# Editing an antibody Fv against a DUF1905 protein

The target is a DUF1905 domain-containing protein from Actinomycetes.

Target sequence: MDAVHMRRLASRPGGDQMPAQPQPLDHTFTAPIGVDVKGETWSCVAMPDSVEFFGTGRSVKVAATIDGQPITAAFMPTGAGGHMLSINAALRKRLGKGIGDEVTVHIEQRLS

Starting Fv, numbered sequentially along each chain: VH: QVQLVQSGAEVKKPGSSVKVSCKASGYTFTSYAISWVRQAPGQGLEWMGRINPRSDTTNYAQKFQGRVTITADKSTSTAYMELSSLRSEDTAVYYCARNDDETGSLFALAYWGQGTTVTVSS VL: QSVLTQPPSASGTPGQRVTISCSGSSSKFGDELVNWYQQLPGTAPKLLIYDNDDRPRGVPDRFSGSKSGTSASLAISGLQSEDEADYYCAAFDISDFVWVFGGGIKLTVL

Backbone model:
């Protein structure tokens, strides 16, 4: 609903440099844990339409929550035109979740 | 606490093979990949490959394809790297390394073994 | 092809700030996260900076990282004699599934 506008564009010449200060966001998505890369399934979540959302294919650092648990982490390029976010072992243990389980990601700030 | 303890130094002749072990402790062995990195005398770090001990999936740097075999034994929490057809250029310190769980980064190598010196000489 | 280039050496005096550079020859490097490793003489490498600018627990805040485009930097403020070491940048190329290390830079503290 609210992310409908697209678009602005990475209309900035000079590419993907971000401001020195964090940019507030309020974006939520759900995704299953499990991203296939190079013949292996990784304990990551893929972000739908992430290149359009961030305006870049480069890595993006965020402050977020995963099922309400606060994290600071990077959205990494997948090599196929999108981003993935790692759900590390400690967090998986706290959530009682693994590959195949769905998590809710709430992005609160873009840090870079 | 995470520890990676490697086997002792080896002296090898050209044309032979070497197999270095890396025994892991202080964490769930099957939850993290183990990488192997080498360093020739006076030279930089060179990544050789990795294994995911849960799936036995391996990835090797192209330079070592066909000469390196990385394996894992879940029952002993030990990874192995075997390098065949040794040449004098393979004289190096060989390290095993694992990701840092605290960072959430799949790709940071935060825990390193002490290194294993392999000397290849006639 | 992606190659990480570092100057072979750098030097500083105690208390100074030094900056160690790392540059990639490929646009892929612009997409990748950069890690930094410190290697003291006779020891295994130690992770110093990950994901461009984050520090592991136990690494002093006088070490800082940054990345802009195809260039990454490690800054060391308040230089100390124990900072004399080799420093490596590294990036993980997820499309080829390979770590790429820079050639390393020997930092001498005079």
């Amino acid at each position: 609903m609210d992310a409908v506008h697209m678009r602005r564009l990475a209309s900035r010449p000079g590419g993907d440099q971000m401001p020195a200060q964090p940019q507030p966001l309020d974006h939520t998505f759900t995704a299953p844990i499990g991203v296939d890369v190079k013949g292996e399934t990784w304990s990551c979540v893929a972000m739908p339409d992430s290149v359009e959302f961030f305006g870049t294919g480069r890595s993006v650092k965020v402050a977020a929550t995963i099922d309400g648990q606060p994290i600071t982490a990077a959205f990494m390029p997948t090599g196929a035109g999108g981003h993935m976010l790692s759900i590390n072992a400690a967090l998986r243990k706290r959530l009682g979740k693994g590959i195949g389980d769905e998590v809710t990601v709430h992005i609160e700030q873009r840090l870079s | 606490q995470v520890q990676l303890v490697q086997s002792g130094a080896e002296v090898k002749k050209p044309g032979s093979s070497v197999k270095v072990s890396c025994k892991a402790s202080g964490y769930t062995f099957t939850s993290y990949a183990i990488s192997w990195v080498r360093q020739a005398p006076g030279q930089g770090l060179e990544w050789m490959g990795r294994i995911n001990p849960r799936s036995d999936t391996t990835n090797y740097a192209q330079k070592f394809q066909g000469r390196v075999t990385i394996t894992a034994d879940k029952s002993t929490s030990t990874a192995y790297m075997e390098l065949s057809s040794l040449r004098s250029e393979d004289t190096a310190v060989y390290y095993c390394a694992r990701n840092d769980d605290e960072t959430g980064s799949l790709f940071a190598l935060a825990y390193w073994g002490q290194g294993t010196t392999v000397t290849v000489s006639s | 092809q992606s190659v990480l280039t570092q100057p072979p050496s750098a030097s500083g005096t105690p208390g100074q700030r030094v900056t160690i550079s790392c540059s990639g020859s490929s646009s892929k490097f612009g997409d990748e996260l950069v890690n930094w490793y410190q290697q003291l003489p006779g020891t295994a490498p130690k992770l110093l900076i990950y994901d461009n600018d984050d520090r592991p627990r136990g690494v002093p805040d006088r070490f800082s990282g940054s990345k802009s485009g195809t260039s990454a930097s490690l800054a060391i403020s308040g230089l100390q004699s124990e900072d004399e070491a080799d420093y490596y940048c590294a990036a993980f190329d997820i499309s080829d599934f390979v770590w790429v290390f820079g050639g390393g830079i020997k930092l001498t503290v005079l």

All structures and binding outcomes here are computed rather than measured, and may be mistaken.

## Heavy-chain threonine 57 to valine and threonine 103 to serine

Problem: In the starting design, our first reference, heavy-chain Thr57 rests against target Glu40, while Thr103 has no lasting contact. Do these edits hurt binding?

Solution: No, they are predicted to be essentially neutral, and the reference stays. Val57 grazes target Gly39 and Glu40, and Ser103 remains unengaged, suggesting that neither threonine is critical.

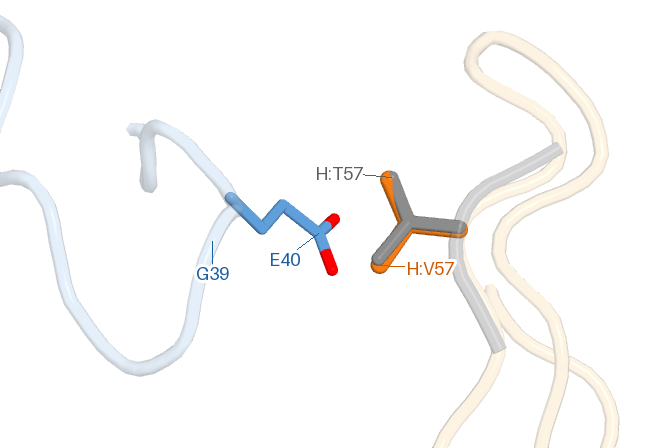
Heavy-chain threonine 57 to valine, with the old side chain gray, the new one orange, and target Gly39 and Glu40 blue. Here and below, any dashes link polar atoms that lie close in one sampled model; the text goes by what most predictions agree on, which may be fewer bonds.

## Heavy-chain phenylalanine 107 to valine

Problem: Phe107 in CDR-H3 lies against target Trp42 and Met76. Does this edit bring stronger binding than the reference?

Solution: Yes, stronger binding is predicted, and this variant becomes the reference. Val107 keeps only the Trp42 contact. Light-chain Phe92 now reaches that tryptophan as heavy-chain Arg50 leaves it, so the smaller side chain may allow more comfortable packing.

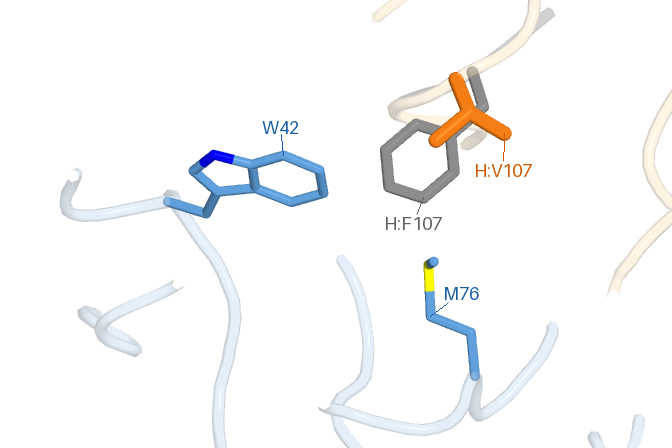
Heavy-chain phenylalanine 107 to valine, beside target Trp42 and Met76.

## Light-chain isoleucine 94 to asparagine

Problem: Ile94 in CDR-L3 contacts target Val37 and Thr78. True or false: this edit costs some binding.

Solution: True, predicted binding falls, and the reference stands. Asn94 hydrogen-bonds to the backbone of target Pro77, which apparently does not repay the lost nonpolar packing.

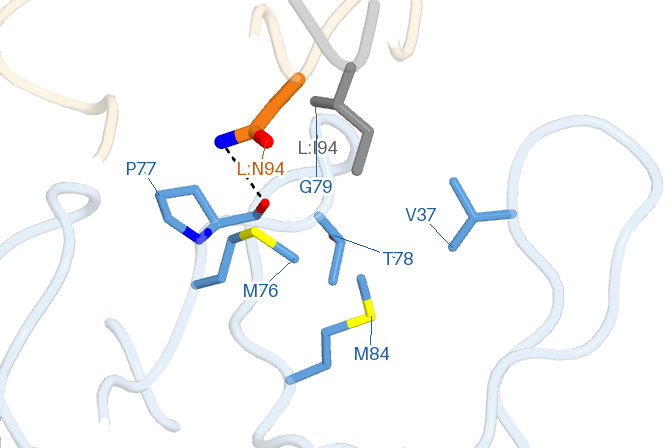
Light-chain isoleucine 94 to asparagine, near target Val37, Pro77 and Thr78.

## Light-chain isoleucine 94 to glutamine

Problem: A longer amide replaces the same isoleucine beside target Val37 and Thr78. Before it goes on an order sheet, does it hurt binding?

Solution: Yes, modelled binding suffers greatly, and the edit is dropped. Gln94 only brushes target Pro77 and Gly79, probably sacrificing hydrophobic contact without even a compensating hydrogen bond.

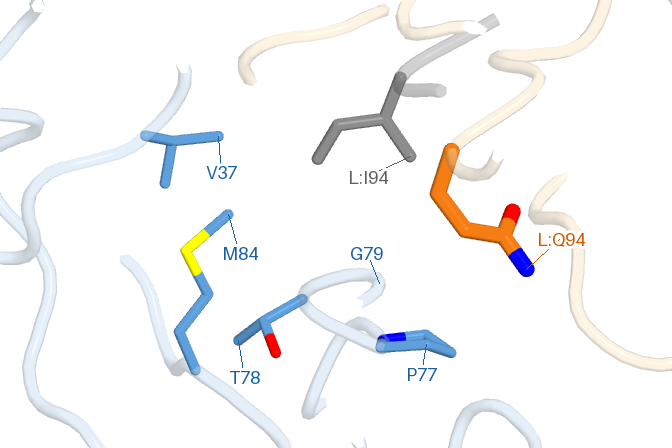
Light-chain isoleucine 94 to glutamine, near target Val37, Pro77 and Gly79.

## Heavy-chain aspartate 101 to asparagine and glycine 104 to glutamate; light-chain phenylalanine 97 to aspartate

Problem: Heavy-chain Asp101 contacts target Asn88, hydrogen-bonds to Ala89 and salt-bridges Arg92. Heavy-chain Gly104 bonds through its backbone to target Ser86, and light-chain Phe97 covers target Val37, Lys38 and Trp42. Do these edits strengthen binding?

Solution: No, predicted binding weakens sharply, and the reference stays. The variant cannot be placed reliably on the target, so its contacts are unknown. Putting a charge in place of an aromatic ring could be costly, but no edit is isolated.

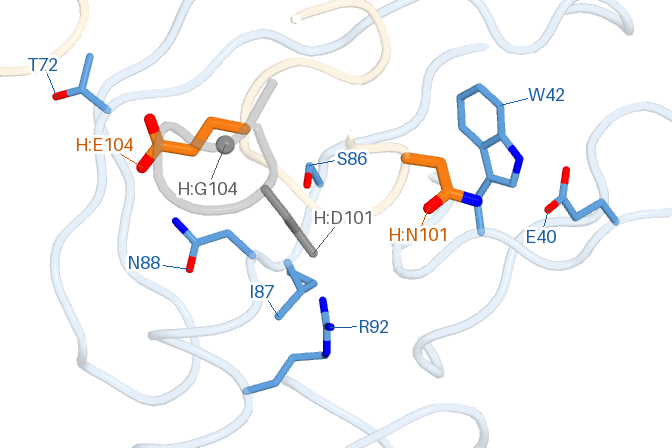
Heavy-chain aspartate 101 to asparagine and glycine 104 to glutamate, overlaid on the reference pose near target Ser86, Asn88 and Arg92.

## Heavy-chain glycine 104 to leucine

Problem: Gly104, the CDR-H3 backbone partner of target Ser86, now changes alone. True or false: binding is reduced.

Solution: True, the prediction is weaker binding, so glycine stays. Leu104 meets target Ile71, Ala73 and Asn88 but loses the Ser86 bond. The loop may need glycine's small size or flexibility more than extra packing.

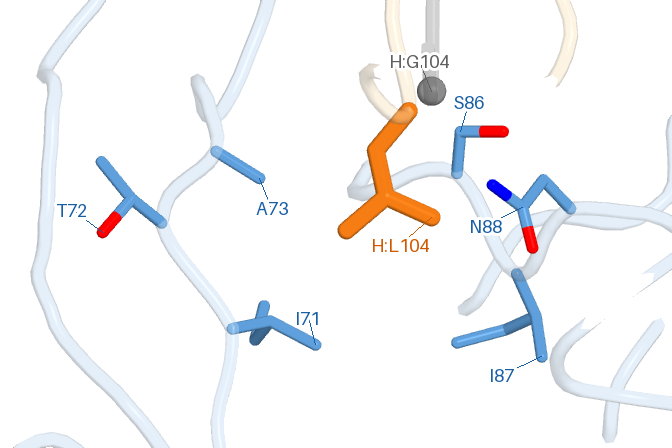
Heavy-chain glycine 104 to leucine, among target Ile71, Ala73, Ser86 and Asn88.

## Heavy-chain aspartate 100 to arginine and leucine 106 to proline

Problem: In CDR-H3, Asp100 has no stable partner, while Leu106 touches target Trp42, Cys44 and Ser86. Does this pair harm binding?

Solution: Yes, computed binding suffers, and the pair is set aside. Pro106 sits against target Trp42 and Met76, while light-chain Phe97 loses target Val37. Arg100 stays unengaged, though its reversed charge might disturb the loop. This variant cannot separate the two effects.

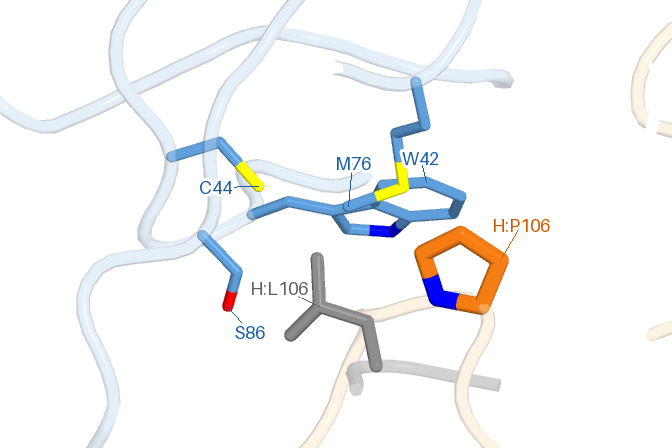
Heavy-chain leucine 106 to proline, with target Trp42, Cys44, Met76 and Ser86.

## Heavy-chain aspartate 101 to threonine and glutamate 102 to threonine; light-chain phenylalanine 97 to isoleucine

Problem: Heavy-chain Asp101 engages target Asn88, Ala89 and Arg92, and heavy-chain Glu102 makes a backbone hydrogen bond to that asparagine. Light-chain Phe97 spans target Val37, Lys38 and Trp42. Does this variant outbind the reference?

Solution: No, binding is predicted to be far weaker, and the reference holds. Thr101 offers only a backbone bond to target Asn88, which Thr102 scarcely reaches, and Ile97 loses target Val37. The missing salt bridge and reduced packing may both contribute.

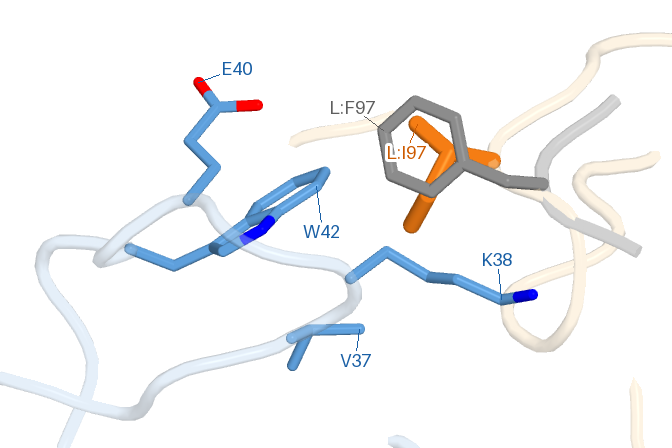
Light-chain phenylalanine 97 to isoleucine, beside target Val37, Lys38 and Trp42.

## Heavy-chain glutamate 102 to aspartate; light-chain glutamate 32 to leucine

Problem: The backbone of heavy-chain Glu102 bonds to target Asn88, while Glu32 in CDR-L1 lacks a consistent contact. True or false: these edits cost binding.

Solution: False; the variant gains predicted binding and becomes the reference. Asp102 keeps the bond, and Leu32 skims target Ser59. Nearby, light-chain Gly30 gains backbone hydrogen bonds with that serine, and light-chain Asp31 meets target Pro77. CDR-L1 may sit better, though either edit could be responsible.

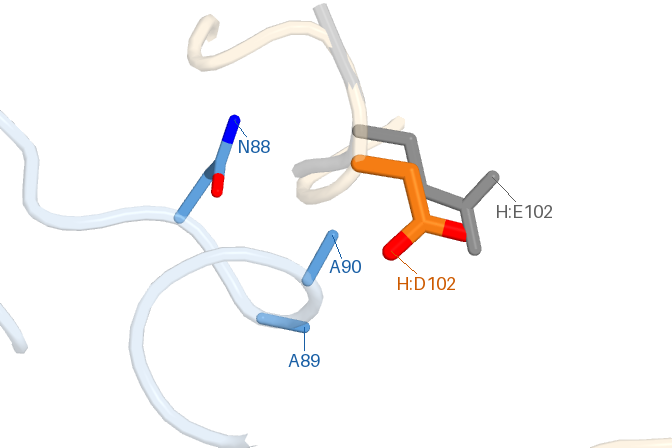
Heavy-chain glutamate 102 to aspartate, near target Asn88, Ala89 and Ala90.

## Light-chain isoleucine 94 to glutamate and serine 95 to aspartate

Problem: Ile94 now lightly touches a target patch including Val37, Pro77 and Met84, and the backbone of light-chain Ser95 bonds to target Lys38. Before ordering, should you expect these edits to hurt?

Solution: Yes, modelled binding suffers badly, and neither is kept. Glu94 leans on target Pro77, and Asp95 loses the backbone bond. The Fv shifts, breaking the bonds between light-chain Gly30 and target Ser59. Adjacent carboxylates probably suit this partly nonpolar surface poorly.

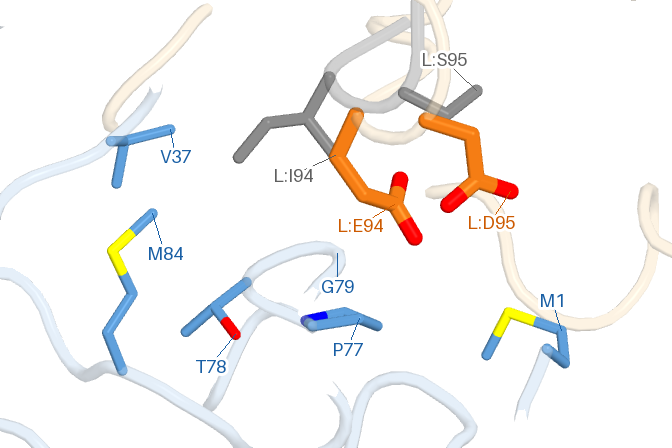
Light-chain isoleucine 94 to glutamate and serine 95 to aspartate, near target Val37, Pro77 and Met84.

## Heavy-chain arginine 50 to histidine and asparagine 52 to arginine; light-chain phenylalanine 92 to valine

Problem: In CDR-H2, Arg50 salt-bridges target Glu40 and Asn52 hydrogen-bonds to it. Phe92 in CDR-L3 touches target Trp42. Do these edits bring stronger binding?

Solution: No, computed binding drops steeply, leaving the reference unchanged. Arg52 takes over the salt bridge and bonds to the backbone of target Thr41, but His50 and Val92 disengage. The pose shifts, bringing heavy-chain Arg54 near target Arg92 and breaking light-chain bonds to target Lys38 and Ser59. Repulsion and lost bonds plausibly outweigh the gains.

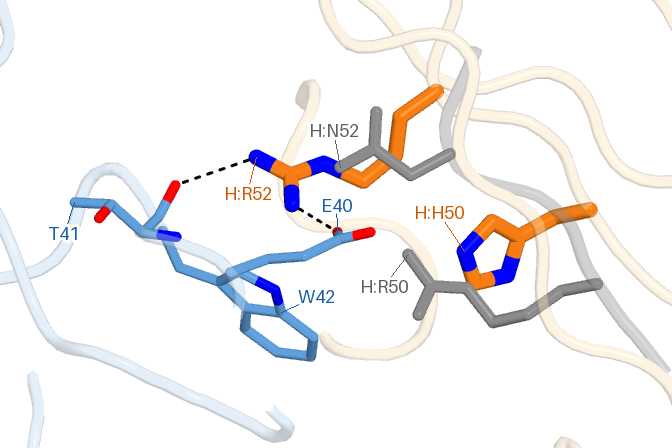
Heavy-chain arginine 50 to histidine and asparagine 52 to arginine, with target Glu40, Thr41 and Trp42.

## Heavy-chain leucine 106 to proline; light-chain aspartate 31 to arginine and asparagine 52 to aspartate

Problem: Heavy-chain Leu106 contacts target Trp42 and Ser86. Light-chain Asp31 rests on target Pro77, and Asn52 in CDR-L2 grazes target Ser59. True or false: this combination sacrifices binding.

Solution: False; predicted binding improves, making this the reference. Pro106 keeps both partners and adds target Met76, while Arg31 and Asp52 retain their predecessors' contacts. Proline may stiffen the loop and extend its packing, but the light-chain charge changes could also matter.

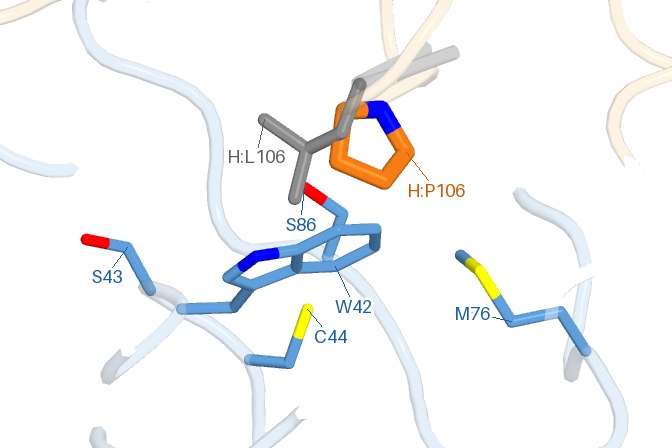
Heavy-chain leucine 106 to proline, beside target Trp42, Met76 and Ser86.

## Light-chain aspartate 51 to methionine and aspartate 52 to serine

Problem: In CDR-L2, Asp51 touches target Ala74 and bonds through its backbone to target Lys61, while Asp52 brushes target Ser59. Do these edits hurt binding?

Solution: Yes, a large loss is predicted, so both aspartates stay. Met51 loses the bond and hardly reaches target Ala74, and Ser52 has no lasting contact. Removing two negative charges probably also weakens attraction to target Lys61.

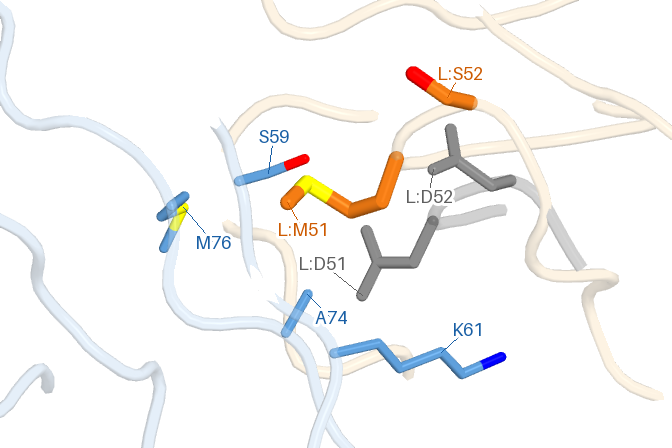
Light-chain aspartate 51 to methionine and aspartate 52 to serine, near target Ser59, Lys61 and Ala74.

## Heavy-chain asparagine 52 to tyrosine

Problem: Heavy-chain Asn52 now simply lies against target Glu40. Does this edit strengthen binding?

Solution: No; expected binding roughly matches the reference, which is retained. Tyr52 keeps that contact and hydrogen-bonds to the backbone of target Thr41, while heavy-chain Thr57 and Asn59 also gain bonds. The contacts do not explain why no benefit follows.

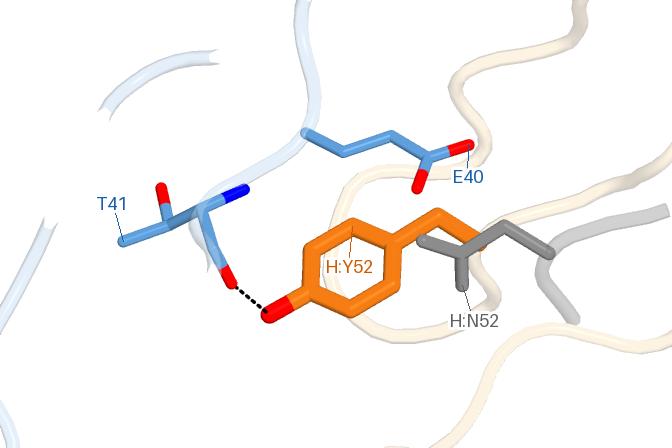
Heavy-chain asparagine 52 to tyrosine, beside target Glu40 and Thr41.

## Heavy-chain proline 106 to leucine; light-chain serine 95 to glycine and aspartate 96 to serine

Problem: Heavy-chain Pro106 meets target Trp42, Met76 and Ser86. Light-chain Ser95 bonds to target Lys38, while its neighbor Asp96 is unengaged. True or false: these edits cost binding.

Solution: True, modelled binding declines, and the reference stands. Gly95 preserves the backbone bond and Ser96 stays free, but Leu106 holds only target Trp42. This fits a benefit from proline, although the light-chain edits prevent a firm attribution.

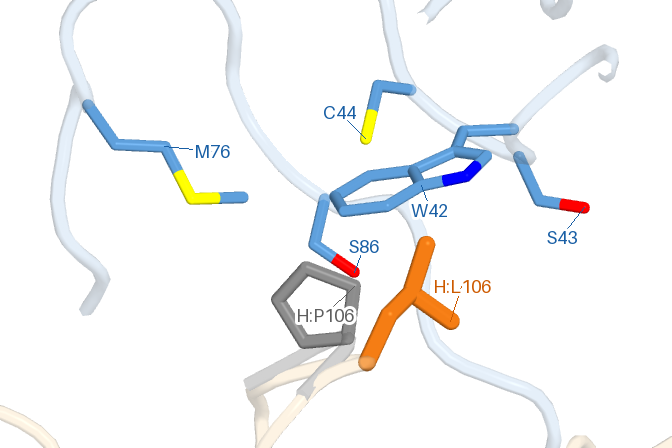
Heavy-chain proline 106 to leucine, with target Trp42, Met76 and Ser86.

## Heavy-chain aspartate 101 to histidine and glycine 104 to serine; light-chain glycine 30 to glutamine

Problem: Heavy-chain Asp101 shares a backbone bond with target Ala89, and heavy-chain Gly104 skims target Ser86 and Asn88. Light-chain Gly30 bonds to target Ser59. Before these edits are ordered, do they hurt binding?

Solution: Yes, predicted binding suffers, and none is kept. His101 trades target Ala89 for Asn88, Ser104 makes a backbone bond to target Trp42, and Gln30 keeps its bonds while adding contact with target Arg58. A disturbed CDR-H3 is a plausible but unproven cause.

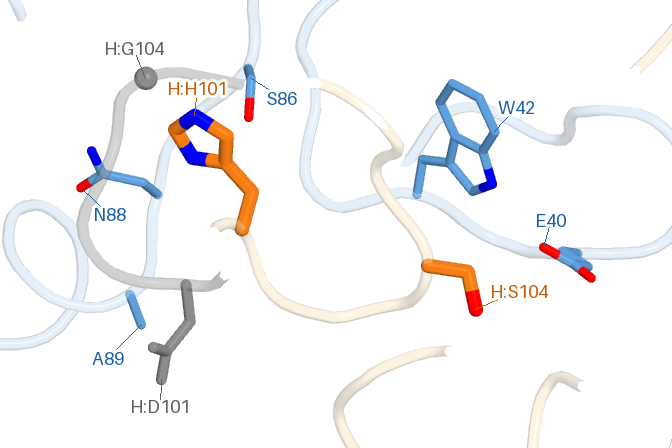
Heavy-chain aspartate 101 to histidine and glycine 104 to serine, near target Trp42, Ser86, Asn88 and Ala89.

## The final design and what the predictions favor

The best design is predicted to bind far better than the start, with a confidently modelled interface. Its heavy-chain edits are glutamate 102 to aspartate, leucine 106 to proline and phenylalanine 107 to valine. Its light-chain edits are aspartate 31 to arginine, glutamate 32 to leucine and asparagine 52 to aspartate.

Final sequence: VH: QVQLVQSGAEVKKPGSSVKVSCKASGYTFTSYAISWVRQAPGQGLEWMGRINPRSDTTNYAQKFQGRVTITADKSTSTAYMELSSLRSEDTAVYYCARNDDDTGSPVALAYWGQGTTVTVSS VL: QSVLTQPPSASGTPGQRVTISCSGSSSKFGRLLVNWYQQLPGTAPKLLIYDDDDRPRGVPDRFSGSKSGTSASLAISGLQSEDEADYYCAAFDISDFVWVFGGGIKLTVL

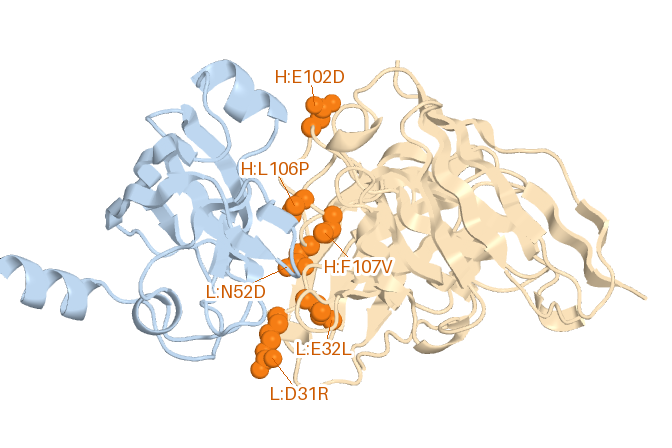
The final complex, with the target pale blue, the binder pale orange and side chains that differ from the start as orange spheres.

The predictions favor nonpolar packing around target Trp42 and Met76, from compact heavy-chain Pro106 and Val107 and hydrophobic light-chain Leu33, Ile94 and Phe97. Of the retained edits, only the valine shows its benefit alone.

Around that core, they favor an acidic CDR-L2 facing target Lys61, including the light-chain Asp53 and Asp54 salt bridges, and positive heavy-chain Arg50 facing target Glu40. Backbone bonds from heavy-chain Asp101 and light-chain Gly30 and Ser95 hold target Ala89, Ser59 and Lys38, respectively.

They disfavor polar side chains at light-chain 94 and bulk at heavy-chain 104. Combined edits also caution against replacing heavy-chain Arg50 or Asp101, or light-chain Asp51 or Phe97.